# Minibinder mutants against a UspA family universal stress protein

The binder covered a β-strand near the C-terminus of the target, together with a neighbouring helix face and the surrounding loops. The target was a nucleotide-binding universal stress protein of the UspA family, from Pseudomonadota.

Target sequence: MYKKIMVAVDGSDAAQQALEEAVNIAKTYNATLRIVHCISGDTEVDRGAGLEILKRSKSNIDALSVETSLLKAEAEYGLAGIVDAIAAAVSEWGADLLAVGTSHRQGLERFYIGSVAERLITKVNASVLLFRPKKG

Starting design, a 68-residue minibinder: SEEEEIKAIVSEVGKVFPGEEKLLDKLVRKVLEKLVEQIIYYSKEGIFIVAREDGRVVYKVKDLKKLQ

The two are predicted to dock like this:
């Protein structure tokens, strides 16, 4: 049973589709939803862009309990820094489920998980749902 | 039928994820209805991957409890 669902967004259509699915799951379990976005830049422009992504993501859904949080990753660690920031947010908030969207890639084998997904699964202390969106 | 296929998948995969049949049903339906291309579900119990091929649902499940 899920009580706290976290969704990581990046402004992409894949992330928005994952958020929509997380909303459906949250309604099913009457869970609280938290939308997070991770920035690695440190400027007011970087912060403003990140806050706008959270604002747009939230404005496009209709959910009873939706919170947002802007996360900061250490830029020099690249992808690992982003994964660590998300994993820390999951642990600190006590998320039961993390949902993320993954981009569609031509030529990708049907059961390919991806390096981002693999890192999230090994670092995050919660169940993980990854959605690859329909191509259209 | 489509409903029989969904129930069969959920029943088999549910052996790996007991008590999660409601979630598994939703994931399979999303893929079958072409609402998403692929879903990967990971928990301490296992890994469930479901996707679409030629209008049919294909899936893989791995029981992580049996690896211990």
């Amino acid at each position: 049973m899920y009580k706290k669902i976290m969704v990581a967004v990046d402004g992409s259509d894949a992330a928005q589709q994952a958020l929509e699915e997380a909303v459906n799951i949250a309604k099913t379990y009457n869970a609280t939803l938290r939308i997070v976005h991770c920035i690695s830049g440190d400027t007011e422009v970087d912060r403003g862009a990140g806050l706008e992504i959270l604002k747009r993501s939230k404005s496009n859904i209709d959910a009873l309990s939706v919170e947002t949080s802007l996360l900061k990753a250490e830029a020099e660690y690249g992808l690992a820094g982003i994964v660590d920031a998300i994993a820390a947010a999951v642990s600190e908030w006590g998320a039961d489920l993390l949902a993320v969207g993954t981009s569609h890639r031509q030529g990708l084998e049907r059961f390919y998980i991806g390096s981002v997904a693999e890192r999230l699964i090994t670092k995050v202390n919660a169940s993980v749902l990854l959605f690859r969106p329909k191509k259209g | 039928s489509e409903e029989e296929e969904i129930k069969a998948i959920v029943s088999e995969v549910g052996k790996v994820f007991p008590g999660e049949e409601k979630l598994l049903d939703k994931l399979v339906r999303k893929v079958l209805e072409k609402l998403v291309e692929q879903i990967i579900y990971y928990s301490k119990e296992g890994i469930f991957i479901v996707a679409r091929e030629d209008g049919r649902v294909v899936y893989k499940v791995k029981d992580l409890k049996k690896l211990q």

In the starting complex, the binder's first strand paired with the target strand running from Ser127 to Arg132. Its second helix lay along the target helix bearing Glu21, Ile25 and Thr28, and its second and third strands met the target loop around Arg110 and Phe111. All structures and binding outcomes here were computed predictions, with nothing measured in an assay. Each mutant was made from the best design so far, called the incumbent, and compared with it.

## 1. S43Q

As a result of S43Q, a great deal of predicted affinity was lost. Binder Ser43, on the first strand, had only grazed target Ser127, yet with glutamine the binder could not be placed reliably. The longer side chain may have lacked room, but so light a contact did not explain the size of the loss. Serine was kept.

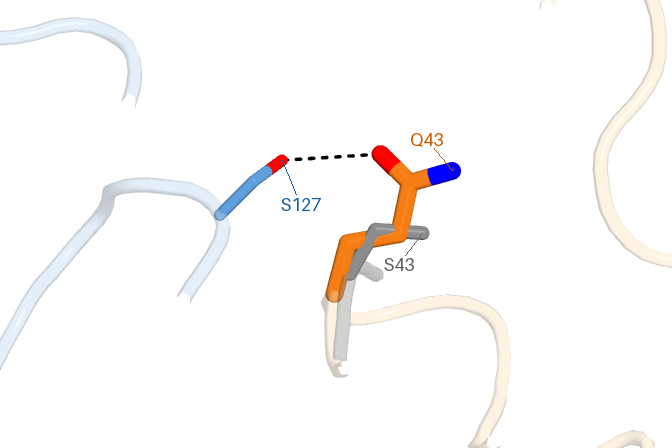
S43Q beside target Ser127, with the old side chain in gray, the new one in orange and the target in blue. These views use one predicted model apiece and draw its polar contacts as dashes; the text follows the consensus of the predictions, so the two can differ.

## 2. I39K

The prediction for I39K was severely impaired binding. Binder Ile39, on the first strand, had rested against target Phe131, and the mutant gave no dependable complex. Lysine probably brought an uncompensated charge into a hydrophobic contact. The edit was dropped.

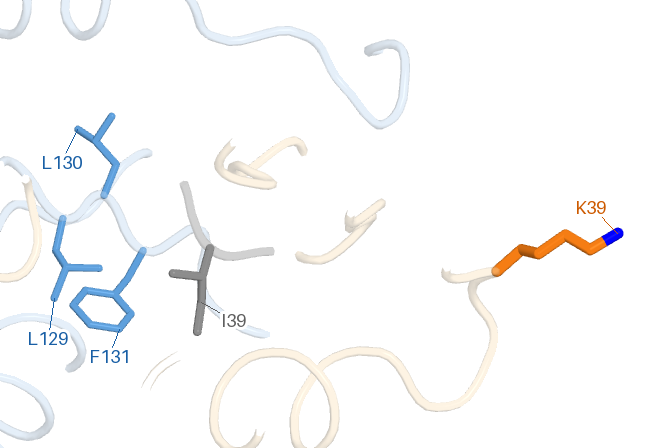
I39K overlaid on the incumbent's pose, with target Leu129, Leu130 and Phe131.

## 3. K34W

The computed verdict on K34W was strongly detrimental. Binder Lys34, in the loop before the first strand, had scarcely reached target Lys134, and with tryptophan the binding mode became uncertain. That marginal contact did not account for the result, though the loop may have been unable to accommodate a bulky ring. The starting design remained the incumbent.

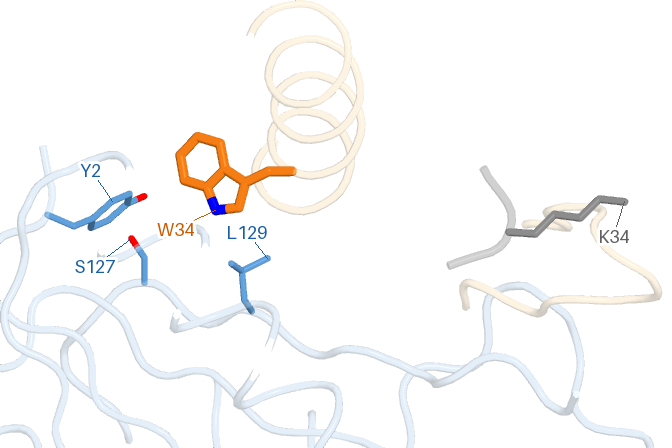
K34W overlaid on the incumbent's pose, with target Tyr2, Ser127 and Leu129.

## 4. Q38P

Q38P was expected to weaken the complex greatly. Binder Gln38, on the first strand, had paired backbones with target Arg132, also packing against it and hydrogen-bonding to both it and the backbone of target Arg110. No convincing arrangement emerged with proline, which lacks a backbone NH and probably disrupted the strand pairing. Glutamine stayed.

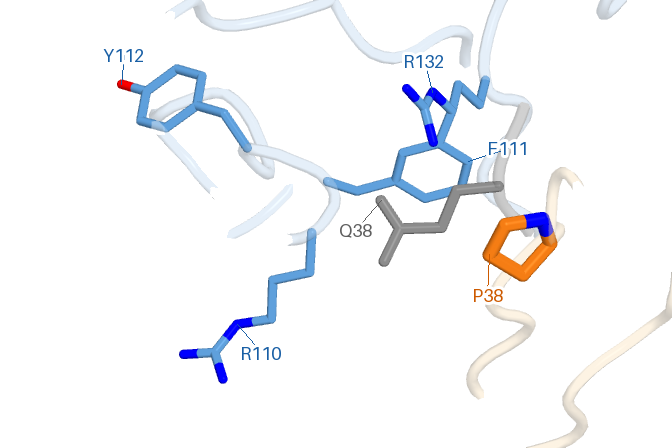
Q38P with target Arg110, Phe111, Tyr112 and Arg132.

## 5. K60R

Following K60R, predicted affinity stayed near the incumbent's. Binder Lys60, on the third strand, had leaned on target Phe111, whereas arginine made no persistent contact with the target. That packing apparently contributed little. The edit was not carried forward.

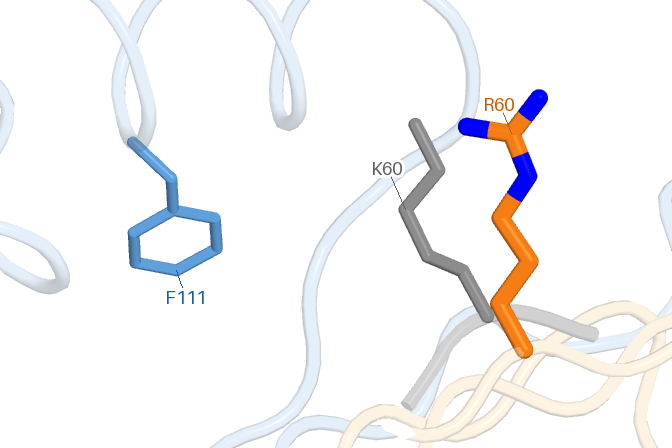
K60R with target Phe111.

## 6. L27P

L27P was flagged for a possible large loss of predicted affinity. Binder Leu27, in the second helix, had packed against target Leu129, and the mutant could not be positioned with confidence. Proline removed most of the hydrophobic side chain and likely distorted the helix, and either effect could have been responsible. Leucine was retained.

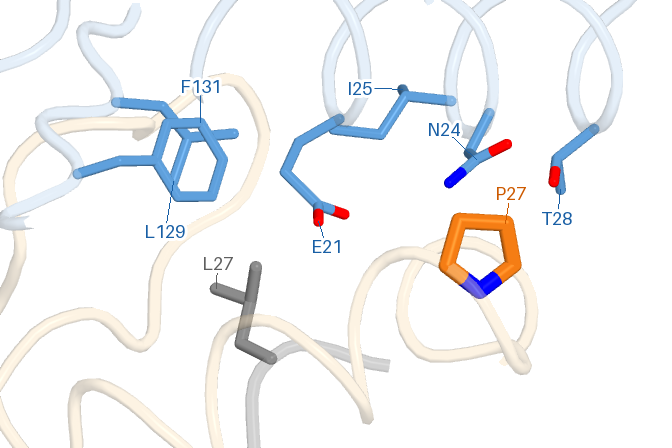
L27P overlaid on the incumbent's pose, with target Glu21, Ile25, Leu129 and Phe131.

## 7. K30R

With K30R, predicted affinity was gained. Binder Lys30, in the second helix, had packed against target Glu21 and formed a salt bridge with it, and arginine kept the bridge. New packing appeared elsewhere, as binder Glu20, Lys22 and Val36 met target Tyr2, Tyr29 and Glu21, respectively. Arginine's longer reach may have preserved the charge pair while letting the helix settle more closely. This mutant became the incumbent.

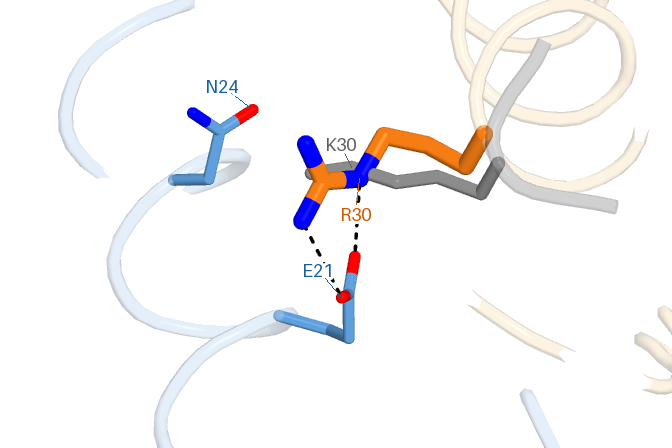
K30R with target Glu21 and Asn24.

## 8. Y42D

Modelling of Y42D returned sharply impaired binding. Binder Tyr42, on the first strand, had covered target Ile113 and Ile121 and made a backbone hydrogen bond with target Val128. With aspartate, no trustworthy complex was found. A short, charged side chain was presumably a poor substitute for a ring on this nonpolar patch. The edit was discarded.

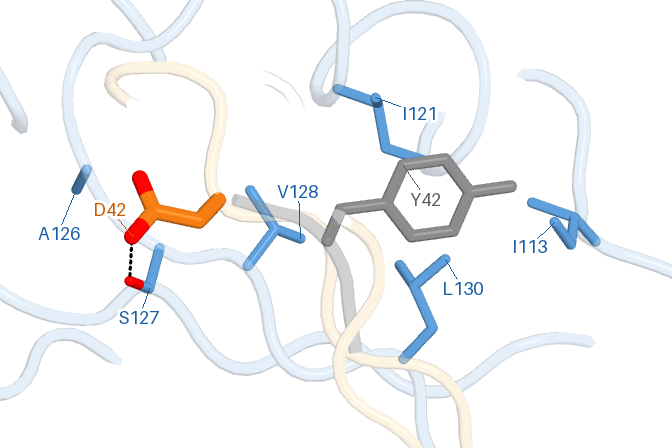
Y42D with target Ile113, Ile121, Val128 and Leu130.

## 9. Y41D

The Y41D mutant was judged highly detrimental to modelled binding. Binder Tyr41, on the first strand, had hydrogen-bonded to target Tyr2 and Ser127 and packed against target Ser127 and Leu129. The mutant had no well-defined placement. Aspartate was probably too short to reach the same polar partners and costly to bury beside a leucine. Tyrosine stayed.

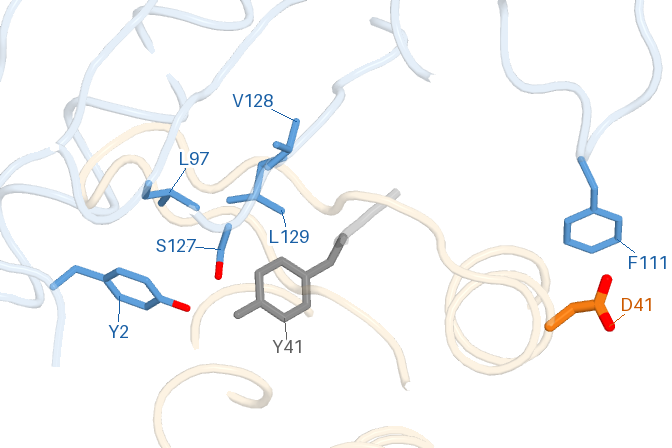
Y41D overlaid on the incumbent's pose, with target Tyr2, Ser127 and Leu129.

## 10. K26I

K26I was expected to strengthen the complex greatly. In the incumbent, binder Lys26 of the second helix had hydrogen-bonded to target Asn24 and Thr28 and lain against both, as well as target Ile25. Isoleucine kept only the packing against Thr28, and binder Tyr41 lost its hydrogen bond to target Ser127.

The contacts alone therefore did not explain the gain. One possibility was that a compact hydrophobic side chain cost less to bury between the helices than a flexible, charged one. The mutant, carrying K26I+K30R, became the incumbent.

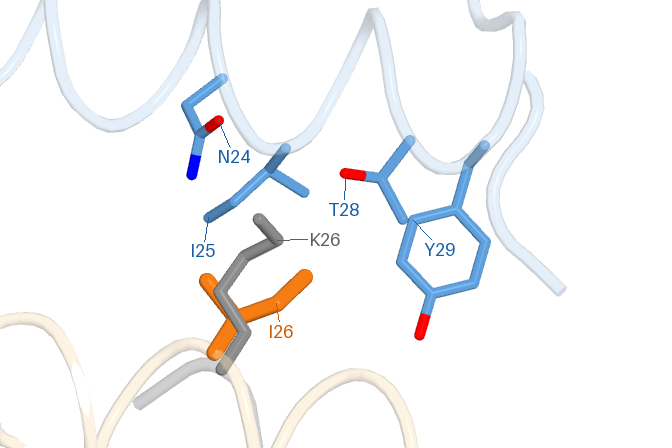
K26I with target Asn24, Ile25, Thr28 and Tyr29.

## 11. Q38E

As a result of Q38E, predicted affinity was neither gained nor lost. Binder Glu38 kept the backbone pairing and packing with target Arg132, but exchanged glutamine's side-chain hydrogen bonds for a salt bridge to that arginine. Among other shifts, binder Glu53 lost its salt bridge to target Arg110, and binder Ile40 came away from target Ile113. Gains and losses may have cancelled, and the incumbent stood.

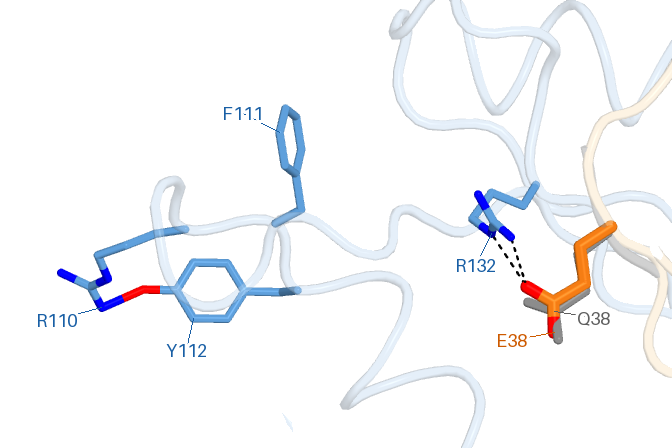
Q38E with target Arg110, Phe111, Tyr112 and Arg132.

## 12. E37D

The prediction for E37D was essentially unaltered binding. At the start of the binder's first strand, both residues paired backbones with target Arg132, while packing moved from that arginine to target Pro133 and Lys134. The backbone bond seemed to matter more than the length of the acidic side chain. Glutamate was kept.

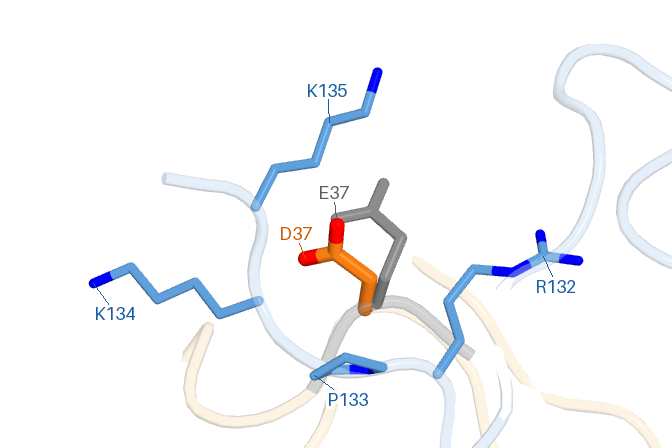
E37D with target Arg132, Pro133, Lys134 and Lys135.

## 13. K22I

The computed verdict on K22I was inconsequential. Binder Lys22, in the second helix, had packed against target Thr28 and Tyr29, which isoleucine merely brushed. Elsewhere, binder Ile49 and Val58 gained packing with target Ile113 and Phe111, while binder Tyr41 drew away from target Ser127. Added hydrophobicity perhaps offered little where the side chain fell short of the target. The edit was not adopted.

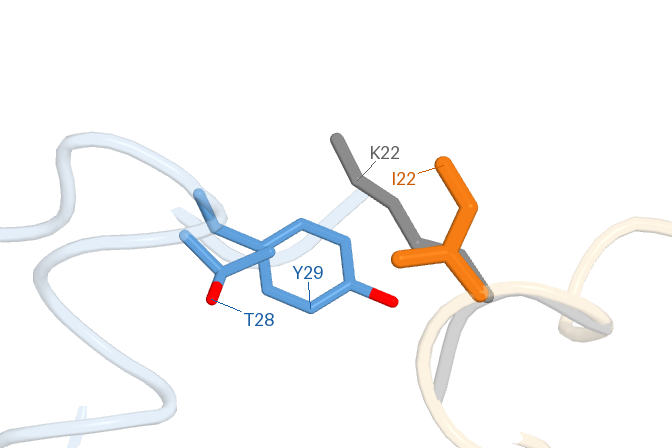
K22I with target Thr28 and Tyr29.

## 14. K34G

K34G was flagged for a possible gain in predicted affinity. Binder Gly34, like the lysine before it, hardly met target Lys134, but its loop neighbours found new partners. The backbone of binder Leu35 hydrogen-bonded to target Gln17, and binder Val36 packed against target Gln17 and Phe131. Some packing was lost at binder Glu37, Tyr41 and Ala51.

Glycine's backbone freedom probably let the loop turn closer to the target, a reading consistent with the poor result for tryptophan here. The edit joined K26I+K30R in the new incumbent.

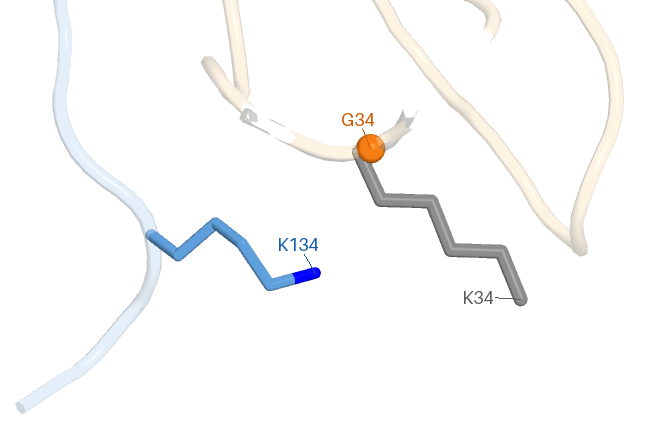
K34G with target Lys134.

## 15. Y42F

With Y42F, predicted affinity neither rose nor fell appreciably. Binder Phe42 preserved tyrosine's packing against target Ile121 and its backbone bond to target Val128. Taken with Y42D, this suggested that the ring did the work and the hydroxyl was dispensable. The incumbent kept tyrosine.

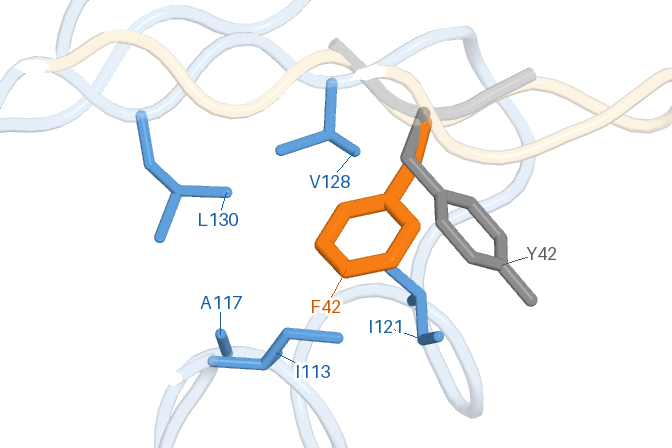
Y42F with target Ile113, Ala117, Ile121, Val128 and Leu130.

## 16. R30E

Modelling of R30E returned impaired binding. Binder Glu30 still lay against target Glu21, but the salt bridge gave way to two neighbouring negative charges. Binder Leu35 and Val36 also lost their contacts with target Gln17. Repulsion was the likely cause, since both lysine and arginine had paired with this target glutamate. Arginine was retained.

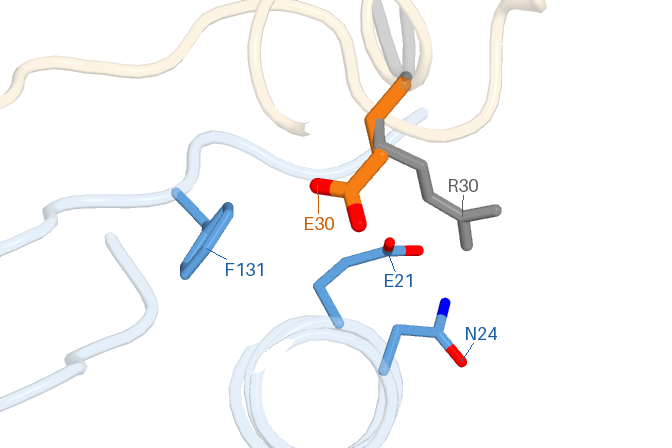
R30E with target Glu21, Asn24 and Phe131.

## 17. V58I

Following V58I, predicted affinity was maintained. On the binder's third strand, valine and isoleucine both rested against target Arg110 and Phe111. The extra carbon seemed to fit without reaching anything new, and valine stayed.

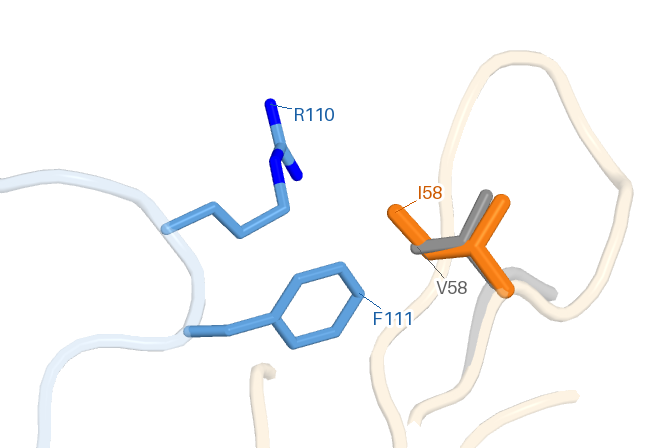
V58I with target Arg110 and Phe111.

## 18. R52Q

R52Q was flagged as possibly making no difference to predicted affinity. Binder Arg52, on the second strand, had sat near the like charge of target Lys134, whereas glutamine had no lasting target contact. Binder Glu37 regained packing against target Arg132, and binder Leu35 lost its bond to target Gln17. The repulsion may have been weak, or its relief offset by the lost bond. The edit was not kept.

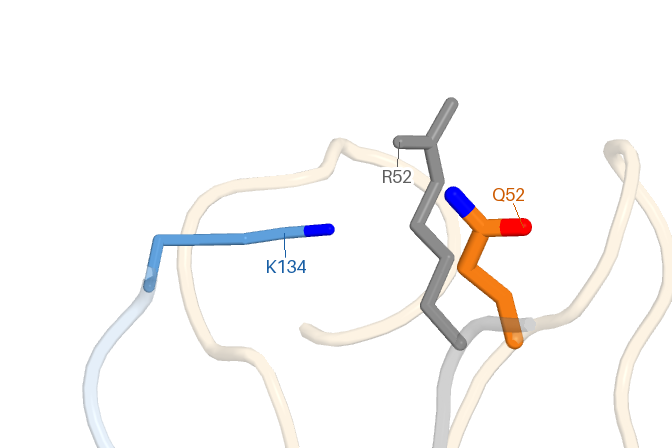
R52Q with target Lys134.

## The best design and what the target wanted

The best design carried K26I+K30R+K34G. It was predicted to bind far better than the starting design, and its interface was modelled with confidence.

Final sequence: SEEEEIKAIVSEVGKVFPGEEKLLDILVRRVLEGLVEQIIYYSKEGIFIVAREDGRVVYKVKDLKKLQ

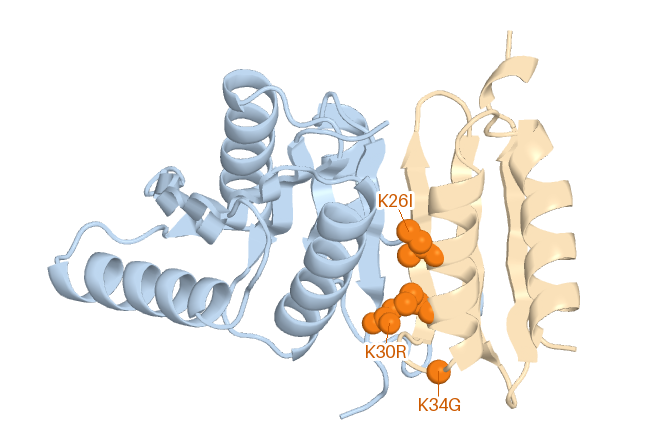
The whole final complex, with the target in pale blue, the binder in pale orange and the side chains changed by K26I+K30R+K34G as orange spheres.

The predictions favored an intact binder strand from Glu37 to Tyr42, paired through its backbone with target Val128, Leu130 and Arg132. Along it, they favored a hydrophobic residue at binder position 39 against target Phe131, tyrosine at 41 beside target Tyr2 and Leu129, and an aromatic ring at 42 over target Ile121. Binder position 37 accepted either acidic residue, and 38 accepted glutamine or glutamate.

On the binder's second helix, the preferred residues were isoleucine at 26 against target Thr28, leucine at 27 against target Leu129, and a positive charge at 30, with arginine ahead of lysine, opposite target Glu21. Glycine was favored at binder loop position 34, apparently because it helped its neighbours reach the target. The edits tried at binder positions 22, 52, 58 and 60 made little difference.

The predictions disfavored proline at binder positions 27 and 38, lysine at 39, aspartate at 41 or 42, a negative charge at 30, and the larger side chains tried at 34 and 43.